Substitutions in a minibinder against a DUF3783 domain

The starting design is an 83-residue minibinder that lays a sheet of strands against a DUF3783 domain-containing protein from Eubacteriales. Every structure here is computed, and each effect on binding is a judgment drawn from a predicted interface, not a measurement.

Target sequence: MKETVLLFNIPLRESRLKIGKALLPLNVTVKAVESKYYMESIGYLAGYKEMPAAGGTYDGNELEGEMIVMAGIHSAKVDLVLAALRKAGIPKSCLKAILTDTNRFWSAPRLYEELKKEHDTMSGI

Starting binder sequence: NEEEEEILAAAEEILRRVERVLGISREDFEEVIKVLRIRIEGKVVYIVIIKFNGRAYTFVMVNGRVYLKVDDDFVLIDEPPEQ

The two are predicted to dock like this:
């Protein structure tokens, strides 16, 4: 699996292109995930071959906001990816996570809701 | 006292999870700058600030989840096993 940045609910093509351009120097793969795939696990979307495809098409609501997941990114690059996303205009309201041994089994809507629960708490820090 | 012991135990848990998830050795941490507990909207939040590679890093734990804070960005890096 390559170092990958997954984009969820970033609908403007201009925004996705800015992200791709800002991440070019970091040699990471950028993948915009279409909402029809939101029933798949995030691990499957990130390219984990052992993760089974769920199949079918997601027909639920789009996420309420933007979310970005960093999969397999070397720890030394995490700060650089975050700086590049900010340079590309990604707002503080965008929810962000690293792919983990736990959340790799979750769908994007589930991860989004778990992050959203704590977003307001975090902004008070 | 009990509060100090609770805060130190939470900090130890945060650092153990950071070491596991980010693949860095806590032996390479140059300094633990600050450890504290705060309450926000009725939730207990634990914060650890460490110095690593000449930079300060802030890690936050709330509801058993660990976040890396960089400027105003929060990145979830670990959560408890699903029950």
């Amino acid at each position: 699996m390559k170092e990958t940045v997954l984009l969820f609910n970033i609908p403007l093509r201009e925004s996705r292109l800015k992200i791709g351009k800002a991440l070019l120097p970091l040699n990471v793969t950028v993948k915009a995930v279409e909402s029809k795939y939101y029933m798949e696990s995030i691990g499957y979307l990130a390219g984990y071959k052992e993760m089974p495809a769920a199949g079918g098409t997601y027909d639920g609501n789009e996420l309420e906001g933007e979310m970005i997941v960093m999969a397999g990114i070397h720890s030394a690059k995490v700060d650089l990816v975050l700086a590049a996303l900010r340079k590309a205009g990604i707002p503080k309201s965008c929810l962000k996570a690293i792919l983990t041994d736990t959340n790799r089994f979750w769908s994007a809507p589930r991860l989004y809701e778990e992050l959203k629960k704590e977003h307001d708490t975090m902004s008070g820090i | 006292n009990e509060e100090e012991e609770e805060i130190l135990a939470a900090a130890e848990e945060i650092l153990r999870r950071v070491e596991r998830v980010l693949g860095i050795s806590r032996e390479d941490f140059e300094e633990v700058i600050k450890v504290l507990r705060i309450r926000i909207e009725g939730k207990v939040v634990y914060i650890v600030i460490i110095k690593f590679n000449g930079r300060a890093y802030t890690f936050v734990m709330v509801n058993g989840r660990v976040y890396l804070k960089v400027d105003d960005d929060f990145v979830l890096i670990d959560e408890p096993p699903e029950q």

The binder's fifth strand pairs with a target strand, the backbone of binder L76 hydrogen bonding to target K96 and I98. The third and fourth strands cover the target helix bearing E114, E118 and M122, and the binder's tail reaches target T100, T102, N103, W106 and R110. Each mutant is compared with the template, the best design so far.

The first mutant changes E to M at position 41, in a loop grazing target D120 and T121, and V to A at position 60, which rests on target M122 and I125. Predicted affinity falls. M41 settles against target D120, but A60 hardly reaches its old partners, so the smaller side chain probably leaves a hydrophobic patch underfilled.

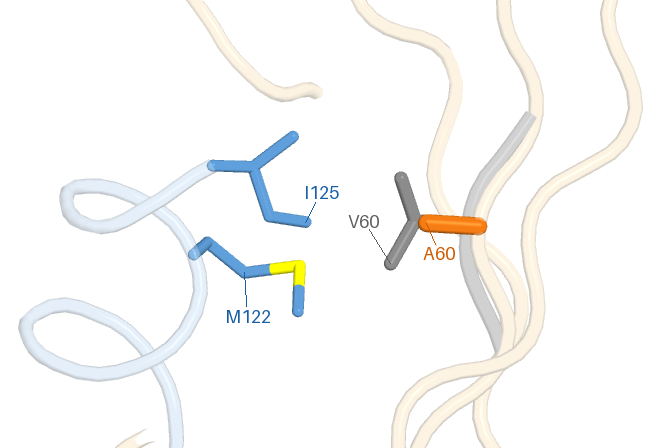
V to A at binder position 60 near target M122 and I125, with the old side chain gray, the new one orange and target residues blue. Throughout, dashed lines are the polar contacts of just the one model drawn; a bond that most other predictions lack is treated as absent in the text.

The second mutant has V to L at position 62, against target E118 and M122, and E to Q at position 79, which hydrogen bonds to target T100 and N103 and touches T102 and W106. Predicted affinity rises, and this mutant becomes the template. L62 lies on target E118 and T121, while Q79 bonds to T100 and N103. Leucine's reach may help, as may an amide that can both donate and accept hydrogen bonds, but the effects cannot be separated.

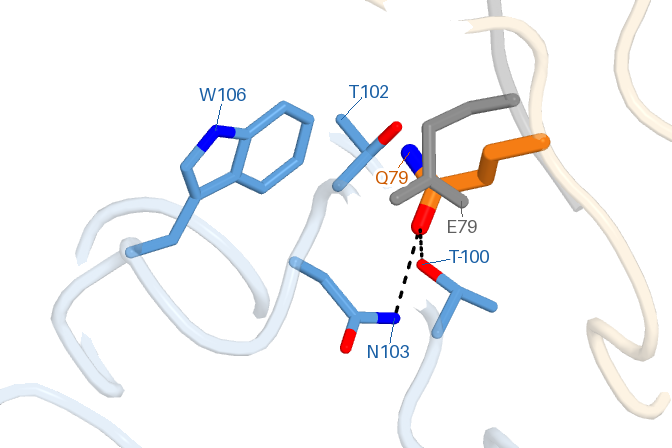
E to Q at binder position 79, with target T100, T102, N103 and W106.

Next come Y to A at position 57, which skims target D79; L to Y at position 76, seated on target A97 and L115; and E to D at position 82, which bonds to target W106 and R110. The combination is predicted to be very harmful. Y76 keeps the strand pairing and side-chain contacts, but neither A57 nor D82 holds the target steadily. Aspartate may be too short to preserve the tail's salt bridge.

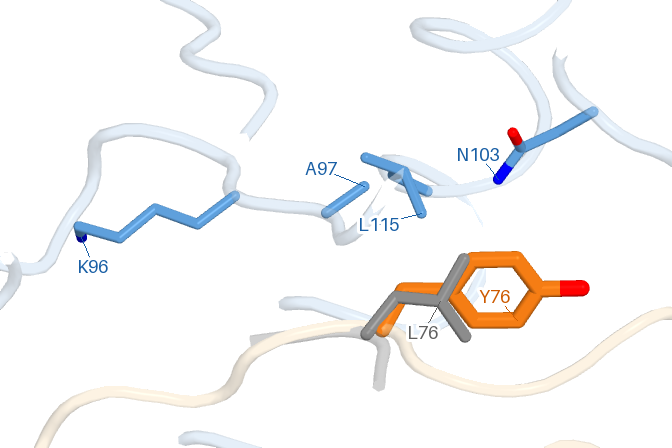
L to Y at binder position 76, with target K96, A97, N103 and L115.

The fourth mutant pairs N to G at position 63, a loop residue hydrogen bonded to target E118, with Q to D at position 79, beside target T100, T102 and N103. Predicted affinity drops. G63 loses its bond, and binder D79 keeps its hydrogen bonds but fits less closely against target T100 and N103. Either shortening could be responsible.

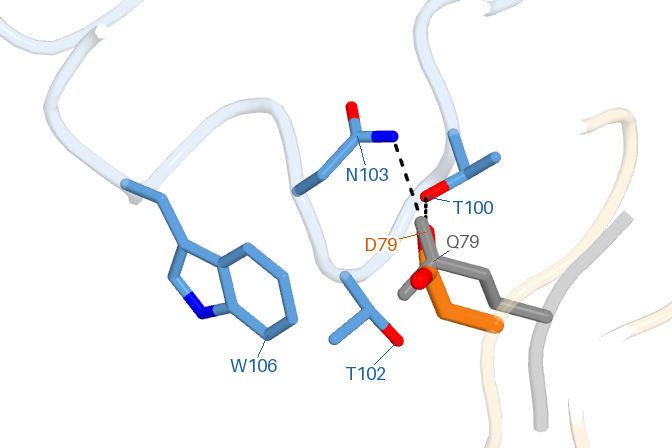
Q to D at binder position 79, with target T100, T102, N103 and W106.

The fifth mutant carries I to M at position 38, just brushing target I125; N to E at position 63, the partner of target E118; and V to D at position 75, against target L82 and K96. Predicted affinity falls steeply. M38 changes little, while E63 sets a negative charge beside target E118. Binder D75 gains salt bridges to target R86 and K96, but these may not repay the cost of pressing a carboxylate against leucine.

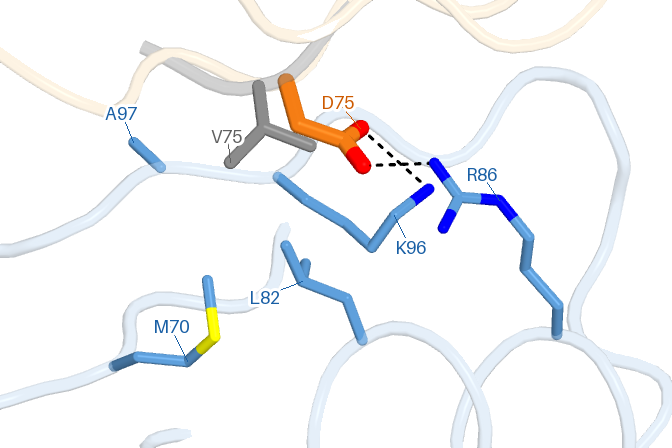
V to D at binder position 75, with target M70, L82, R86, K96 and A97.

Another mutant combines I to V at position 47, on target I125; L to W at position 62, on target E118 and T121; and D to S at position 78, glancing off target T100. Together they are predicted to do considerable harm. V47 loses its hold and S78 remains marginal. W62 adds contact with target M122 while binder V60 loses it, suggesting that the large ring crowds its neighbor.

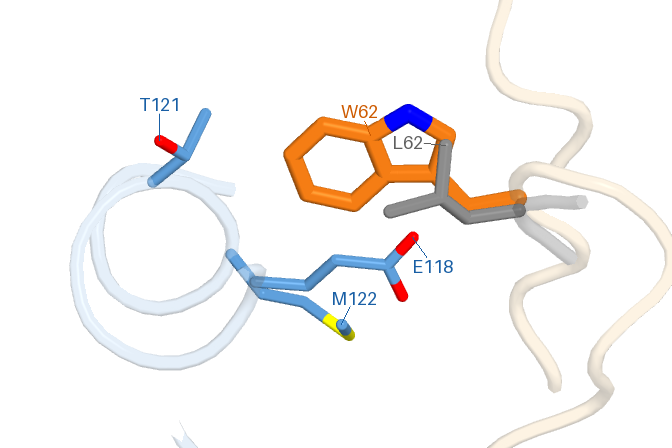
L to W at binder position 62, with target E118, T121 and M122.

In the seventh mutant, L to M at position 76, over target A97 and L115, accompanies E to Y at position 82, the partner of target W106 and R110. The predicted affinity is lower. M76 preserves leucine's contacts, whereas Y82 only brushes target T102. The lost hydrogen bond and salt bridge offer the more visible explanation.

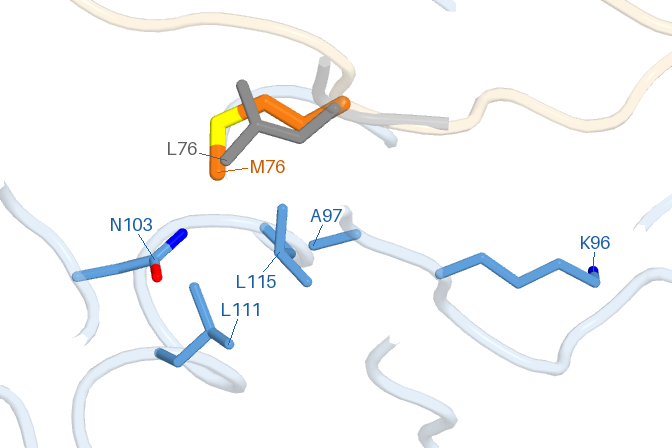
L to M at binder position 76, with target K96, A97, N103, L111 and L115.

The eighth mutant has E to A at position 19, a helix residue with no lasting target contact; L to Q at position 22, against target V78; and D to E at position 72, in a loop lightly touching target K92 and H119. These substitutions are predicted to be helpful, and the mutant becomes the template. A19 stays clear of the target, Q22 makes a backbone hydrogen bond to target S75, and E72 lies against target K92. Glutamate's extra length may help, but the starting leucine also made that backbone bond, and no single cause stands out.

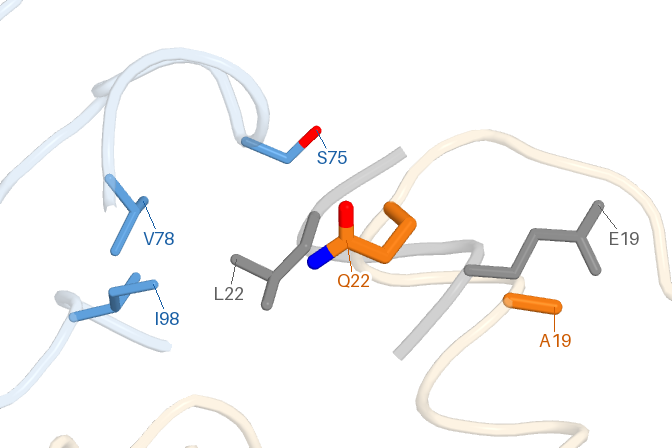
L to Q at binder position 22 and E to A at position 19, with target S75, V78 and I98.

The ninth mutant makes I to A at position 40, on target T121 and I125; E to L at position 72, on target K92; and D to E at position 73, salt bridged to target R86 and K96. Predicted affinity is essentially unchanged, and the template stays. A40 and L72 make only faint contact, but E73 keeps the bridge to K96 and takes over K92. Binder I38 and E41 also engage target I125 and T121, respectively, so neighbors may be compensating.

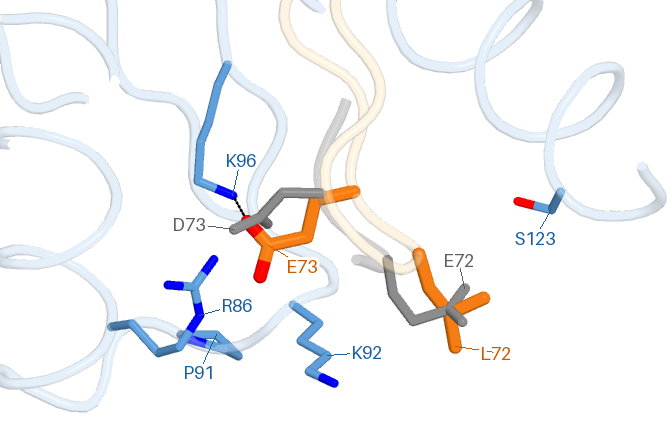
D to E at binder position 73 and E to L at position 72, with target R86, P91, K92, K96 and S123.

The tenth mutant brings R to L at position 55, salt bridged to target D79; Y to V at position 67, which hydrogen bonds to target E118 and covers M122; and E to Q at position 72, on target K92. A large fall in predicted affinity follows. Q72 keeps its contact, but L55 disengages and V67 retains only M122. Binder R65 also loses its bridge to target E118. These acidic target residues probably need the polar partners that were removed.

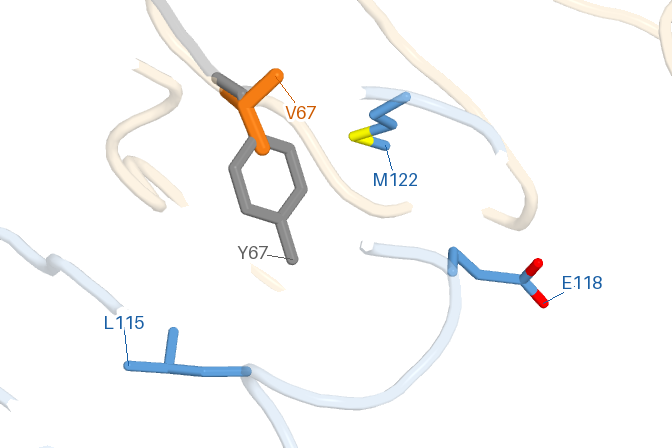
Y to V at binder position 67, with target L115, E118 and M122.

Next are R to K at position 55, opposite target D79; E to D at position 72, beside target K92; and Q to P at position 79, bonded to target T100 and N103. Predicted affinity falls sharply. K55 and D72 preserve their contacts, but P79 only rests on target T102, and binder P80 loses its backbone bond to that residue. Proline has no hydrogen bond donor and restricts the backbone, making it the likeliest cause.

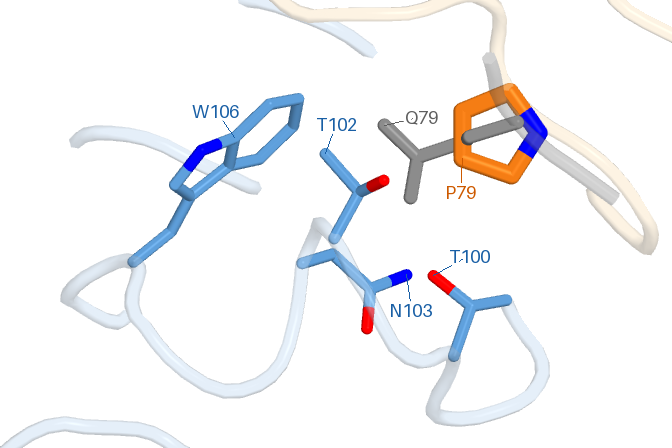
Q to P at binder position 79, with target T100, T102, N103 and W106.

The twelfth mutant has I to Y at position 47, on target I125; R to L at position 65, salt bridged to target E114 and E118; and L to I at position 76, on target A97 and L115. This set is predicted to be strongly harmful. Y47 still meets I125, but L65 cannot form salt bridges, I76 slips off A97, and binder Y67 releases target E118. Losing the positive charge over this acidic helix plausibly contributes.

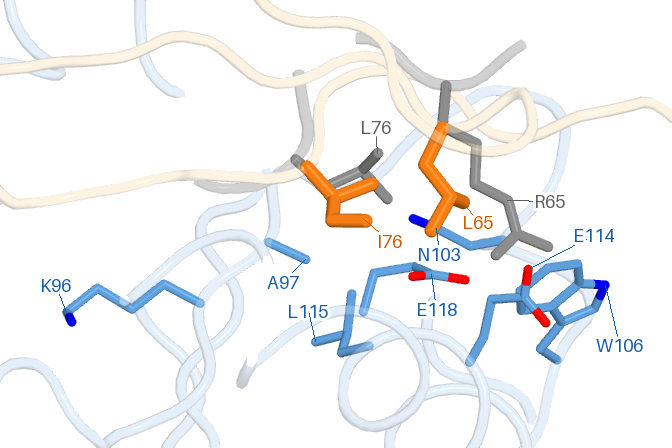
L to I at binder position 76 and R to L at position 65, with target K96, A97, N103, W106, E114, L115 and E118.

The thirteenth mutant couples K to N at position 43, hydrogen bonded to target T121, with L to I at position 76, in the paired strand. Again, predicted affinity falls a long way. N43 touches T121 without the bond, while I76 keeps leucine's partners. The contacts do not explain so large a loss.

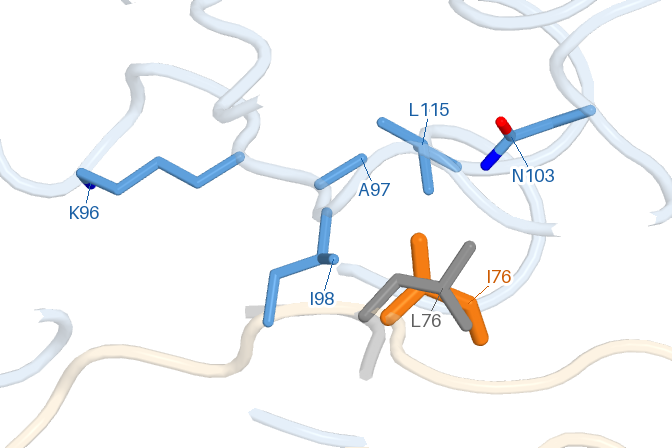
L to I at binder position 76, with target K96, A97, I98, N103 and L115.

The next mutant introduces Q to T at position 22, by target S75; F to Y at position 74, on target M122; and Q to F at position 79, bonded to target T100 and N103. The predicted harm is large. T22 touches S75 without the backbone bond, and Y74 adds a bond to the backbone of M122. F79 spreads across target T102, N103, W106 and L111 but gives up its hydrogen bonds, which suggests that added packing cannot replace them.

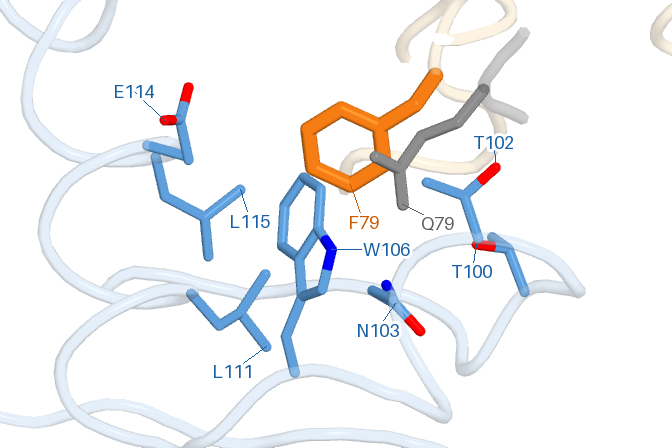
Q to F at binder position 79, with target T100, T102, N103, W106, L111, E114 and L115.

Another mutant joins Y to L at position 67, against target E118 and M122, with L to I at position 76, against target A97 and L115. Predicted affinity drops steeply, and the binder can no longer be placed reliably. No new contacts can be trusted, though every mutant with isoleucine at 76 fares much worse, hinting that its branching near the backbone fits poorly.

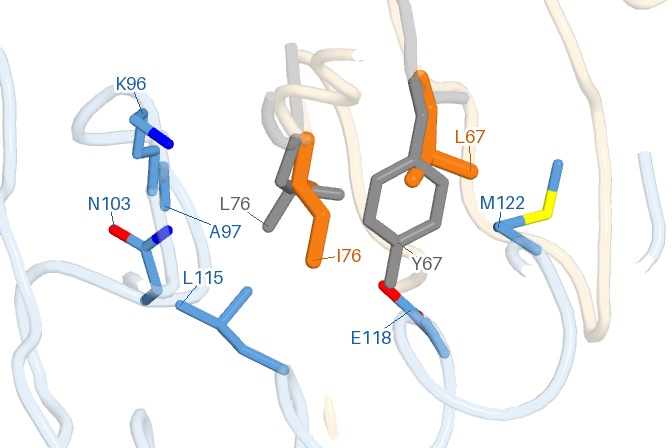
L to I at binder position 76 and Y to L at position 67, with target K96, A97, N103, L115, E118 and M122.

The sixteenth mutant returns Q to E at position 79, beside target T100, T102 and N103, and changes E to V at position 82, bonded to target W106 and R110. The pair is predicted to be harmful. E79 keeps the hydrogen bonds, while V82 leans on target T102 and W106 without polar bonds. The missing bridge to R110 is a plausible cause, though the restored charge at 79 may contribute.

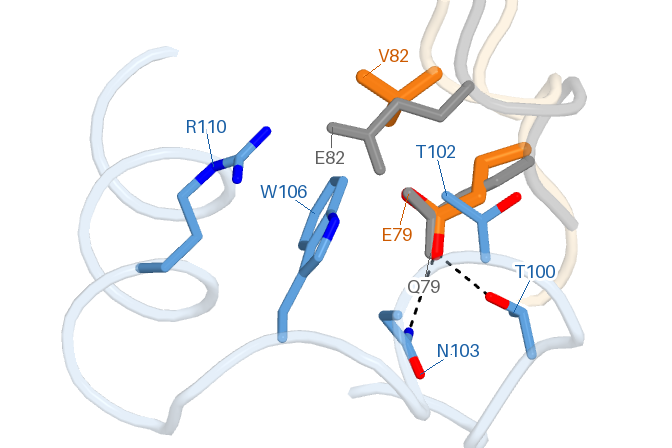
Q to E at binder position 79 and E to V at position 82, with target T100, T102, N103, W106 and R110.

The best design is therefore the eighth mutant, which carries A19, Q22, L62, E72 and Q79. Its interface is confidently modelled, and its predicted affinity is far above that of the starting design.

Final binder sequence: NEEEEEILAAAEEILRRVARVQGISREDFEEVIKVLRIRIEGKVVYIVIIKFNGRAYTFVMLNGRVYLKVDEDFVLIDQPPEQ

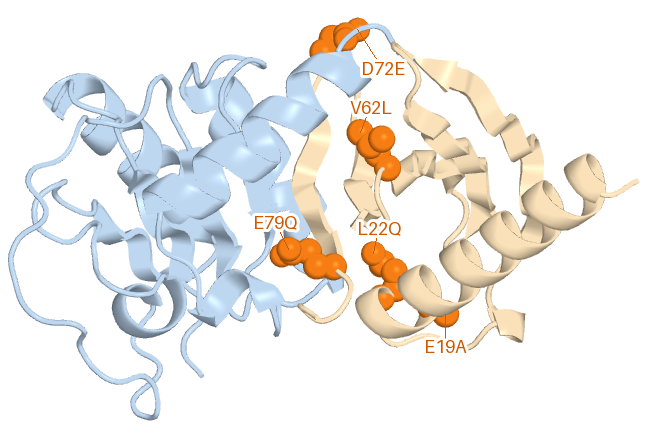
The final complex, with the target pale blue, the binder pale orange and side chains that differ from the start as orange spheres.

Because every mutant combines substitutions, preferences at single positions remain inferences. The predictions favor a binder strand paired with target K96 and I98, with leucine at 76 over target A97 and L115 and valine at 75 against target L82. Along the target's E118 to I125 stretch, they favor medium-sized hydrophobic residues: binder I47, V60 and L62.

Around this core, the predictions favor matched polar groups. Binder R55 meets target D79, R65 meets target E114 and E118, and N63 and Y67 hydrogen bond to target E118. An acid at binder position 73 faces target K96, glutamine at 79 bonds to target T100 and N103, and glutamate at 82 reaches target W106 and R110. Binder positions 40 and 72 appear more tolerant. The predictions argue against replacing leucine at 76, even with isoleucine, and against an acid at 63 or 75, tryptophan at 62, or any loss of hydrogen bonding at 67, 79 and 82.